# Changes to a minibinder for a DUF3907 protein

The target is a DUF3907 domain-containing protein from Pontibacillus.

Target sequence: MNDQLVLTQLEEVRDVMDTSLRKISDFLNQYSIQQLLKEEGSHNKGYYALLLKSLRRLEVFCDEAYEKVQRLLNSQSFHRPAAEKTLYGIYHQCIMEFFSPKSDAWREDSRAAYTGKNAITYFHQPPYILRKLMNELEGGFQQIREALAFYEADYFNQKNDKNKRSSS

Starting binder sequence: MREFLERIVDRFEEVVERGGSDEDYMELIEEALDAREKRRDDEDARMALTIFMLVVNRGRKLPGNKEQAKEVIEKLRKIAEYFD

In silico complex, binder last:
Amino acid sequence: MNDQLVLTQLEEVRDVMDTSLRKISDFLNQYSIQQLLKEEGSHNKGYYALLLKSLRRLEVFCDEAYEKVQRLLNSQSFHRPAAEKTLYGIYHQCIMEFFSPKSDAWREDSRAAYTGKNAITYFHQPPYILRKLMNELEGGFQQIREALAFYEADYFNQKNDKNKRSSS
Amino acid sequence: MREFLERIVDRFEEVVERGGSDEDYMELIEEALDAREKRRDDEDARMALTIFMLVVNRGRKLPGNKEQAKEVIEKLRKIAEYFD
């Protein structure tokens, strides 16, 4: 990839992470687990706690991604290999964790993300306002996933060993 | 799979060059989704089709610089060459 493409990717990530971080932080500062349970008339404290824990993890990932990208963009000289390594990490940590967290908080309906349907499916009924937040975040995360698509091509780079393609 | 990927990448290139409609892009995505479902046991095919759909969807939303599109299309062709 050329320097201008990578710089554009850094700027897109910065802007999406800045917006997403603010939205997640505002939500977490505004709502407690007790408020969410009361407003929904729910007794599923375990699932709500899991959802909030997953959002706080995502908040940390967004904050770290923003800071790393800002450091690269504010540097006196552009260091393309460092930028590409950073973007690779953001893709596999932050972006993938949004769509397919390792917990049972939610999961991706991979068909929906490409056909215009909401991609996030919940294991139990979530608070309405949390679902609304996730819907508002999805567009930005999908934009970054699309912009960084070729960091998935690392799959083929790792498989591009002369011996990895056996006759089936 | 190689022939299939080459065909849909060629169609993507044609859509980009003529400035195709949203529906032209969505037809490519839906075809790739259907192919991925048929090949659910082939990790390599699933990954290649996922990359294709992500790239096509970006082209749909940001129909832009033809030079960048050429670079992206060449990368897709290299992925297709992985298959026999």

All structures and binding outcomes here are computed predictions, and none has been measured.

1. Changing binder isoleucine 51 to histidine and phenylalanine 83 to leucine gives a variant that underperforms the starting design by a wide margin in silico. Ile51, on helix 3, nestles among target Phe150, Glu152, Ala153 and Phe156, and Phe83, in the terminal loop, also meets target Phe156. The variant cannot be placed reliably. A polar ring may suit this largely nonpolar patch poorly, but either change could be responsible, and the starting design remains the parent.

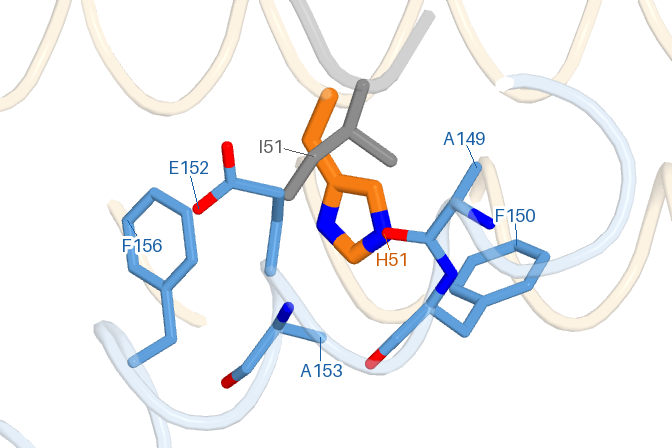
Isoleucine 51 to histidine, laid onto the parent's pose near target Phe150, Ala153 and Phe156, with the old side chain gray, the new one orange and target residues blue. Each close-up shows one of several predicted models, with close polar atoms joined by dashes; a bond that most other predictions lack is treated as absent in the text.

2. With tyrosine 82 changed to phenylalanine, the variant is level with the parent in silico. Either ring, on binder helix 4, rests against target Phe156 and Lys159, so the hydroxyl appears dispensable. The change is not kept.

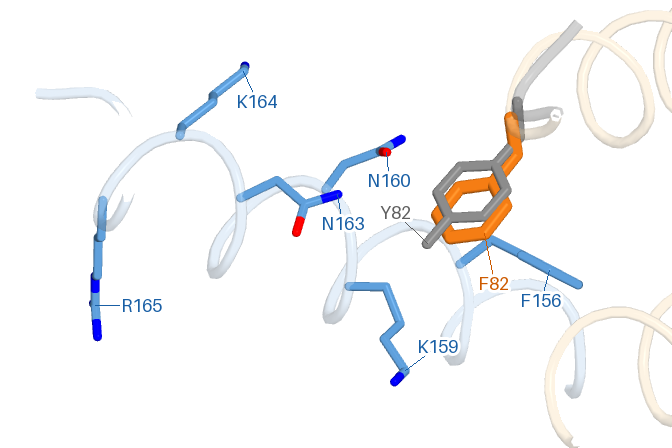
Tyrosine 82 to phenylalanine, beside target Phe156, Lys159 and Asn160.

3. Alanine 32 to leucine, together with asparagine 57 to arginine, badly underperforms in silico. Binder Ala32, on helix 2, has no consistent contact with the target, while Asn57, on helix 3, hydrogen-bonds to target Glu146. No dependable pose emerges. Arginine may be too long for the site despite its complementary charge, or leucine may crowd the binder's own fold.

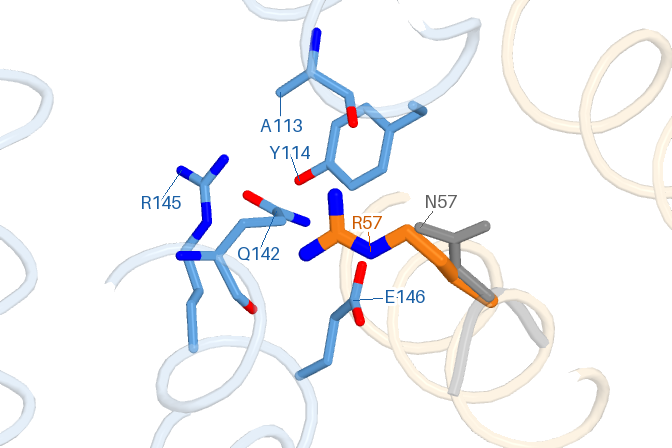
Asparagine 57 to arginine, laid onto the parent's pose near target Tyr114, Arg145 and Glu146.

4. The variant with methionine 53 to lysine and tyrosine 82 to asparagine also underperforms heavily in silico. In the parent, Met53 on helix 3 lies against target Tyr114, and Tyr82 against target Phe156 and Lys159. The variant's placement is uncertain. Both changes put polar groups where the binder meets an aromatic ring, which may weaken the packing, but their effects cannot be separated.

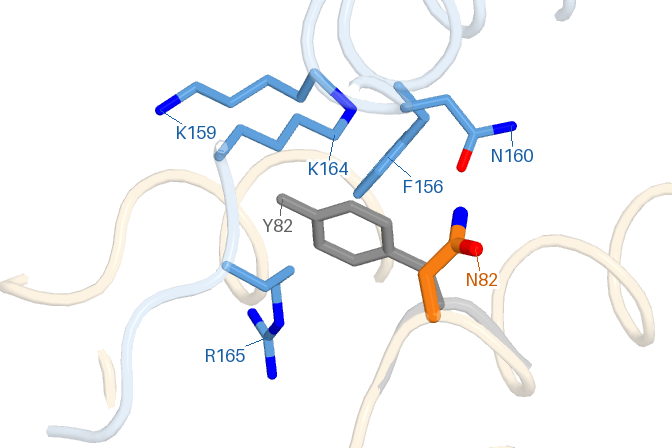
Tyrosine 82 to asparagine, laid onto the parent's pose near target Phe156 and Lys159.

5. Isoleucine 51 to phenylalanine, paired with lysine 61 to tyrosine, greatly underperforms in silico. The pair puts a bulky ring where Ile51 fits between target Phe150 and Phe156, and removes the salt bridge from binder Lys61, on helix 3, to target Glu146. With no trustworthy pose, crowding and lost charge pairing are both plausible causes.

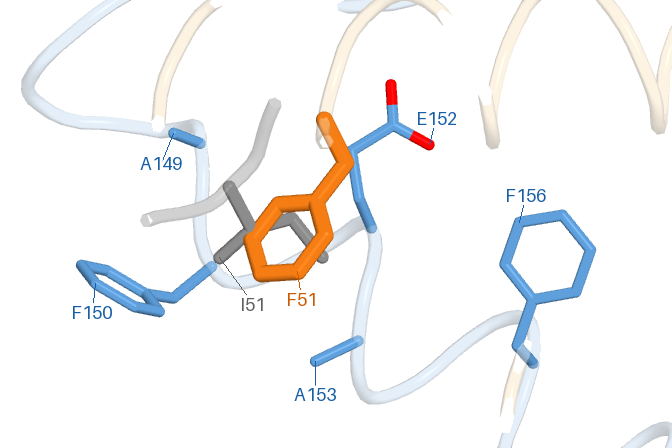
Isoleucine 51 to phenylalanine, with target Phe150, Ala153 and Phe156.

6. Changing asparagine 65 to lysine outperforms the parent in silico, and this variant becomes the new parent. Neither side chain at this loop position holds a contact with the target. Elsewhere, binder Glu71 reaches target Phe150 and binder Lys75 reaches target Ala153 and Asp154, while binder Asp44 leaves target Tyr155 and Ile51 leaves target Phe150. The benefit may come indirectly from how helix 4 sits, though the contacts give no direct explanation.

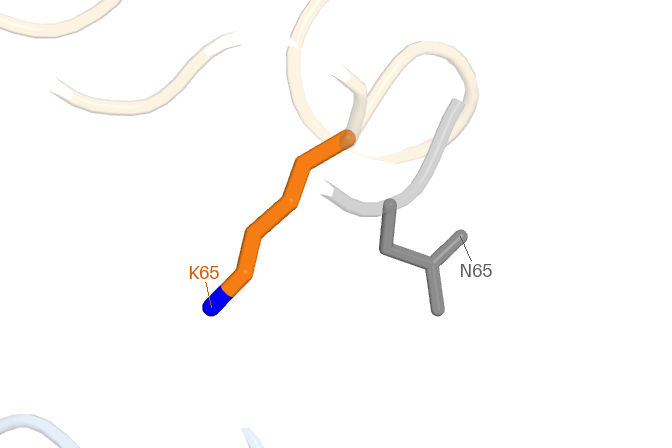
Asparagine 65 to lysine, with no target residue near enough to be drawn.

7. Valine 72 to methionine plus tyrosine 82 to glutamine outperforms in silico, and both changes are carried forward. On helix 4, Met72 meets target Phe150 as valine does, and its longer, flexible chain may cover the ring better. Gln82 stays against target Phe156 and Asn160 but lacks the parent's backbone hydrogen bond with target Lys164. Binder Met47 also leaves target Tyr155, and Asn57 loses its hydrogen bond to target Glu146. Neither change can be credited alone.

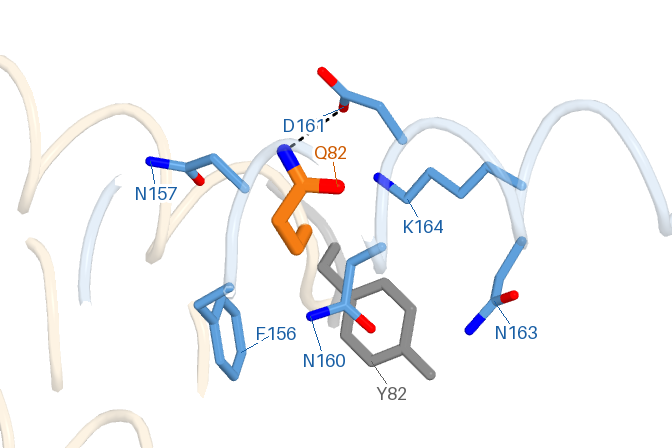
Tyrosine 82 to glutamine, beside target Phe156, Asn160 and Lys164.

8. The single change of arginine 58 to lysine underperforms severely in silico. From helix 3, Arg58 forms a salt bridge with target Glu12 and lies along target Glu146 and Ala147. Lysine retains only the Glu146 contact. Binder Asn57 regains its hydrogen bond to target Glu146, but other contacts with target Leu5, Ser110 and Tyr114 disappear. Positive charge alone seems insufficient: the site probably needs arginine's reach and broad guanidinium group.

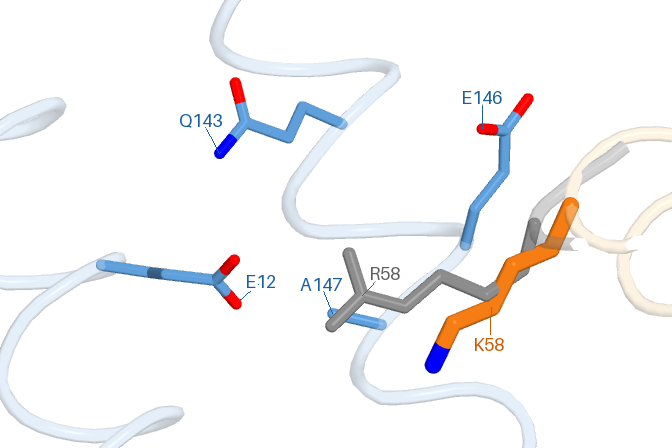
Arginine 58 to lysine, with target Glu12, Glu146 and Ala147.

9. Glutamine 82 to lysine makes no clear difference in silico and is set aside. Lys82 still meets target Phe156 and Asn160, and adds contact with target Asn157 and a salt bridge to target Asp161. Meanwhile, binder Glu37 loses its bridge to target Arg111. The gain and loss may cancel, or a charge pair at this edge of the interface may be worth little.

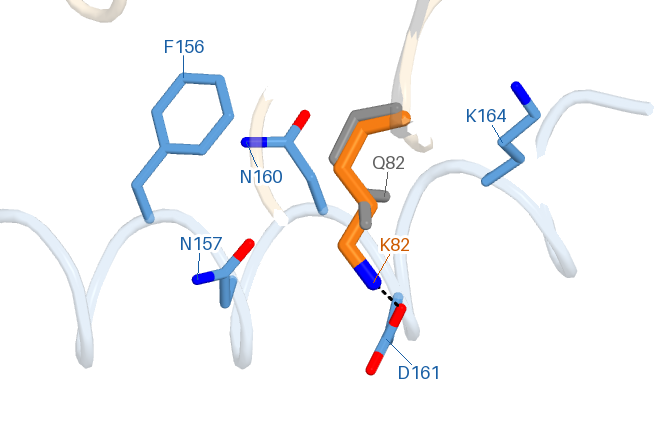
Glutamine 82 to lysine, near target Phe156, Asn157, Asn160 and Asp161.

10. When threonine 50 goes to serine and phenylalanine 83 to leucine, the variant underperforms in silico. Binder Thr50, on helix 3, sits against target Tyr114, and Phe83 against target Phe156. The smaller replacements only graze those rings. Reduced nonpolar contact is the likely cost, although its division between the sites is unknown.

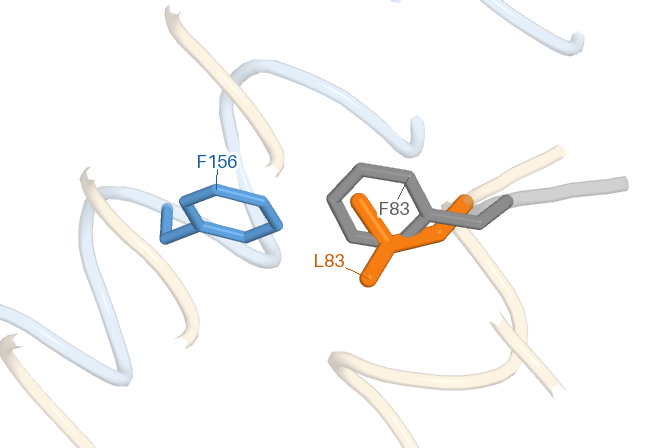
Phenylalanine 83 to leucine, next to target Phe156.

11. Methionine 26 to aspartate with arginine 58 to glutamine underperforms the parent in silico. On helix 2, Asp26 gives up methionine's contact with target Thr115. Neutral Gln58 touches target Glu146 but loses target Glu12 and Ala147, and binder Lys61 no longer lies against Glu146. This fits a need for arginine at 58, though the contacts do not explain why the setback is milder than with lysine.

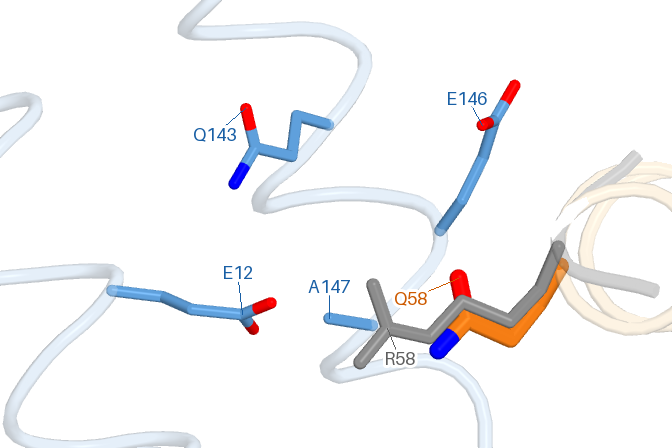
Arginine 58 to glutamine, with target Glu12, Glu146 and Ala147.

12. Combining methionine 26 to leucine with arginine 58 to lysine underperforms by a large margin in silico. Leu26 loses touch with target Thr115, and Lys58 again misses target Glu12 and Ala147. Binder Arg36 and Asn57 gain hydrogen bonds to target Tyr114 and Glu146, while binder Ile29 and Leu54 lose their respective contacts with them. Since Lys58 alone produces a large drop, it probably accounts for much of this one.

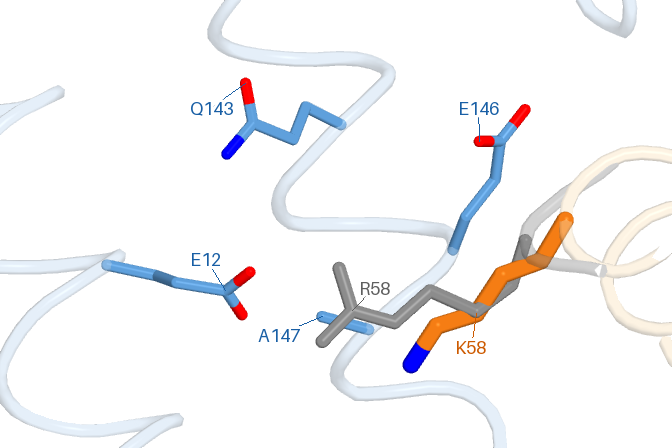
Arginine 58 to lysine in this paired variant, near target Glu12, Glu146 and Ala147.

13. Shortening isoleucine 79 to valine underperforms in silico. On helix 4, Val79 keeps the contact with target Phe156 and the backbone hydrogen bond with target Asn157, but no longer reaches target Ala153. Binder Ala48 also leaves target Phe156 and Glu37 loses its bridge to target Arg111, although Gln82 gains a hydrogen bond to target Asn157. Isoleucine's extra carbon appears to fill useful space.

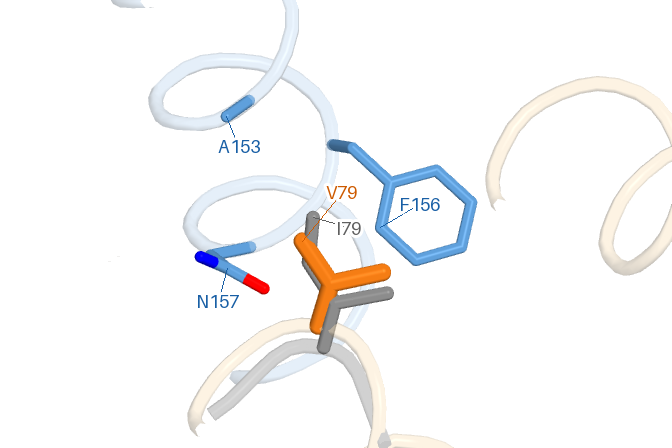
Isoleucine 79 to valine, with target Ala153, Phe156 and Asn157.

14. A variant with leucine 54 to methionine matches the parent in silico and is not adopted. From helix 3, both side chains meet target Tyr114, Arg145, Glu146 and Ala149. Binder Arg36 and Asn57 rearrange their hydrogen bonds, and Lys61 loses its packing against target Glu146. The site seems to accept either nonpolar chain, as their sizes are similar.

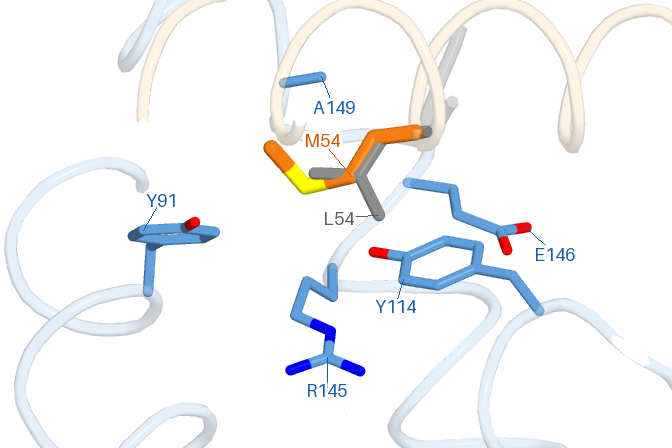
Leucine 54 to methionine, among target Tyr114, Arg145, Glu146 and Ala149.

15. Lysine 61 to glutamate, made with glutamate 81 to valine, underperforms in silico. The salt bridge from binder Lys61 to target Glu146 gives way to two negative charges close together. Position 81, on helix 4, has no lasting target contact with either residue. Repulsion at 61 is the likelier cause, although an effect of valine on the helix cannot be excluded.

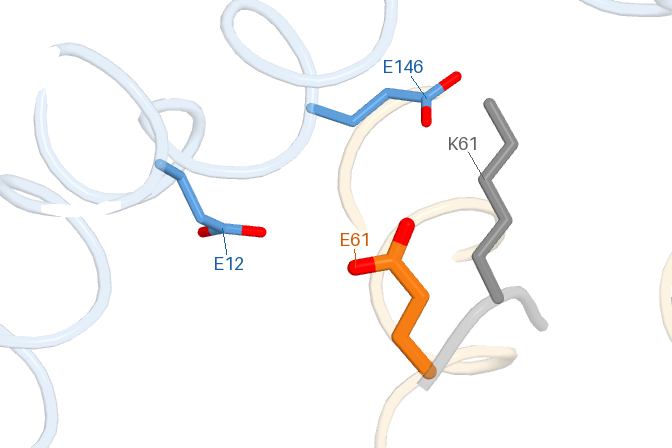
Lysine 61 to glutamate, with the old binder laid onto the new pose, near target Glu12 and Glu146.

16. For methionine 47 to arginine, the result in silico is about even, so the parent stands. On helix 3, Arg47 preserves methionine's contact with target Phe156, reaches target Tyr155 and forms a salt bridge with target Glu152. It also comes close to the positive charge of target Lys159, which may offset those gains.

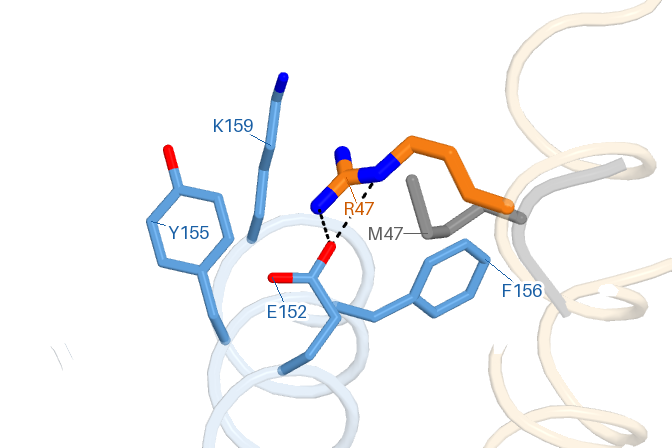
Methionine 47 to arginine, with target Glu152, Tyr155, Phe156 and Lys159.

17. Methionine 53 to leucine together with glutamate 71 to methionine outperforms the parent in silico, and both changes are kept. Leu53 maintains the contact with target Tyr114. On helix 4, Glu71 lies against target Phe150, whereas Met71 meets target Leu5, plausibly a better match than a charge beside a nonpolar surface. Binder Asn57 trades its hydrogen bond to the target Tyr114 backbone for packing against that residue and a bond to target Glu146. Binder Arg36 gains a bond to target Ser110, while Met26 and Ile29 leave target Thr115 and Tyr114. The gain cannot be assigned to either change.

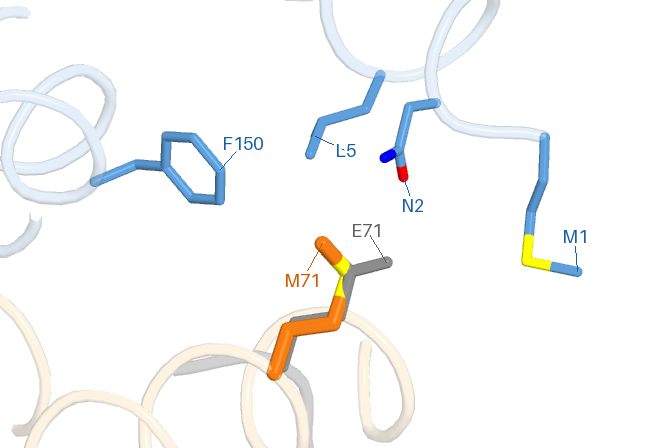
Glutamate 71 to methionine, near target Leu5 and Phe150.

Variant 17 is the best design overall. It carries Leu53, Lys65, Met71, Met72 and Gln82, has a confidently predicted interface, and far outperforms the starting design in silico.

Final binder sequence: MREFLERIVDRFEEVVERGGSDEDYMELIEEALDAREKRRDDEDARMALTIFLLVVNRGRKLPGKKEQAKMMIEKLRKIAEQFD

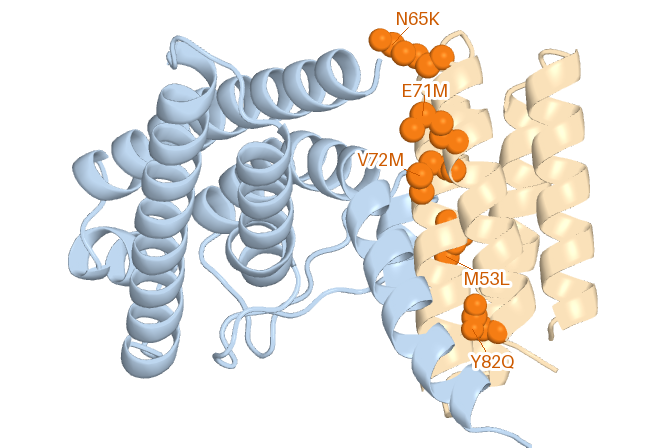
The final complex, with the target pale blue, the binder pale orange and side chains that differ from the start as orange spheres.

For this target, the predictions favor well-fitted nonpolar side chains on binder helices 3 and 4. Binder Ile51, Ile79 and Phe83 gather around target Phe156, Met72 meets target Phe150, and Met71 meets target Leu5. Leu53 and either leucine or methionine at 54 suit target Tyr114. Among polar contacts, the clearest predicted preference is binder Arg58 for target Glu12, followed by Lys61 for target Glu146, which binder Asn57 also hydrogen-bonds. On helix 2, the final model pairs binder Glu30 and Asp34 with target Arg111, and Arg36 with target Ser110, though these positions are untested. Lysine is favored at binder position 65, apparently indirectly, while 47 and 82 tolerate some variety and gain nothing clear from added salt bridges.

The predictions argue against replacing binder Arg58, even with lysine, and against shortening Ile79. With less certainty, because the changes come in pairs, they also disfavor rings at 51, lysine at 53, arginine at 57, tyrosine or glutamate at 61, asparagine at 82, and smaller side chains at 50 and 83.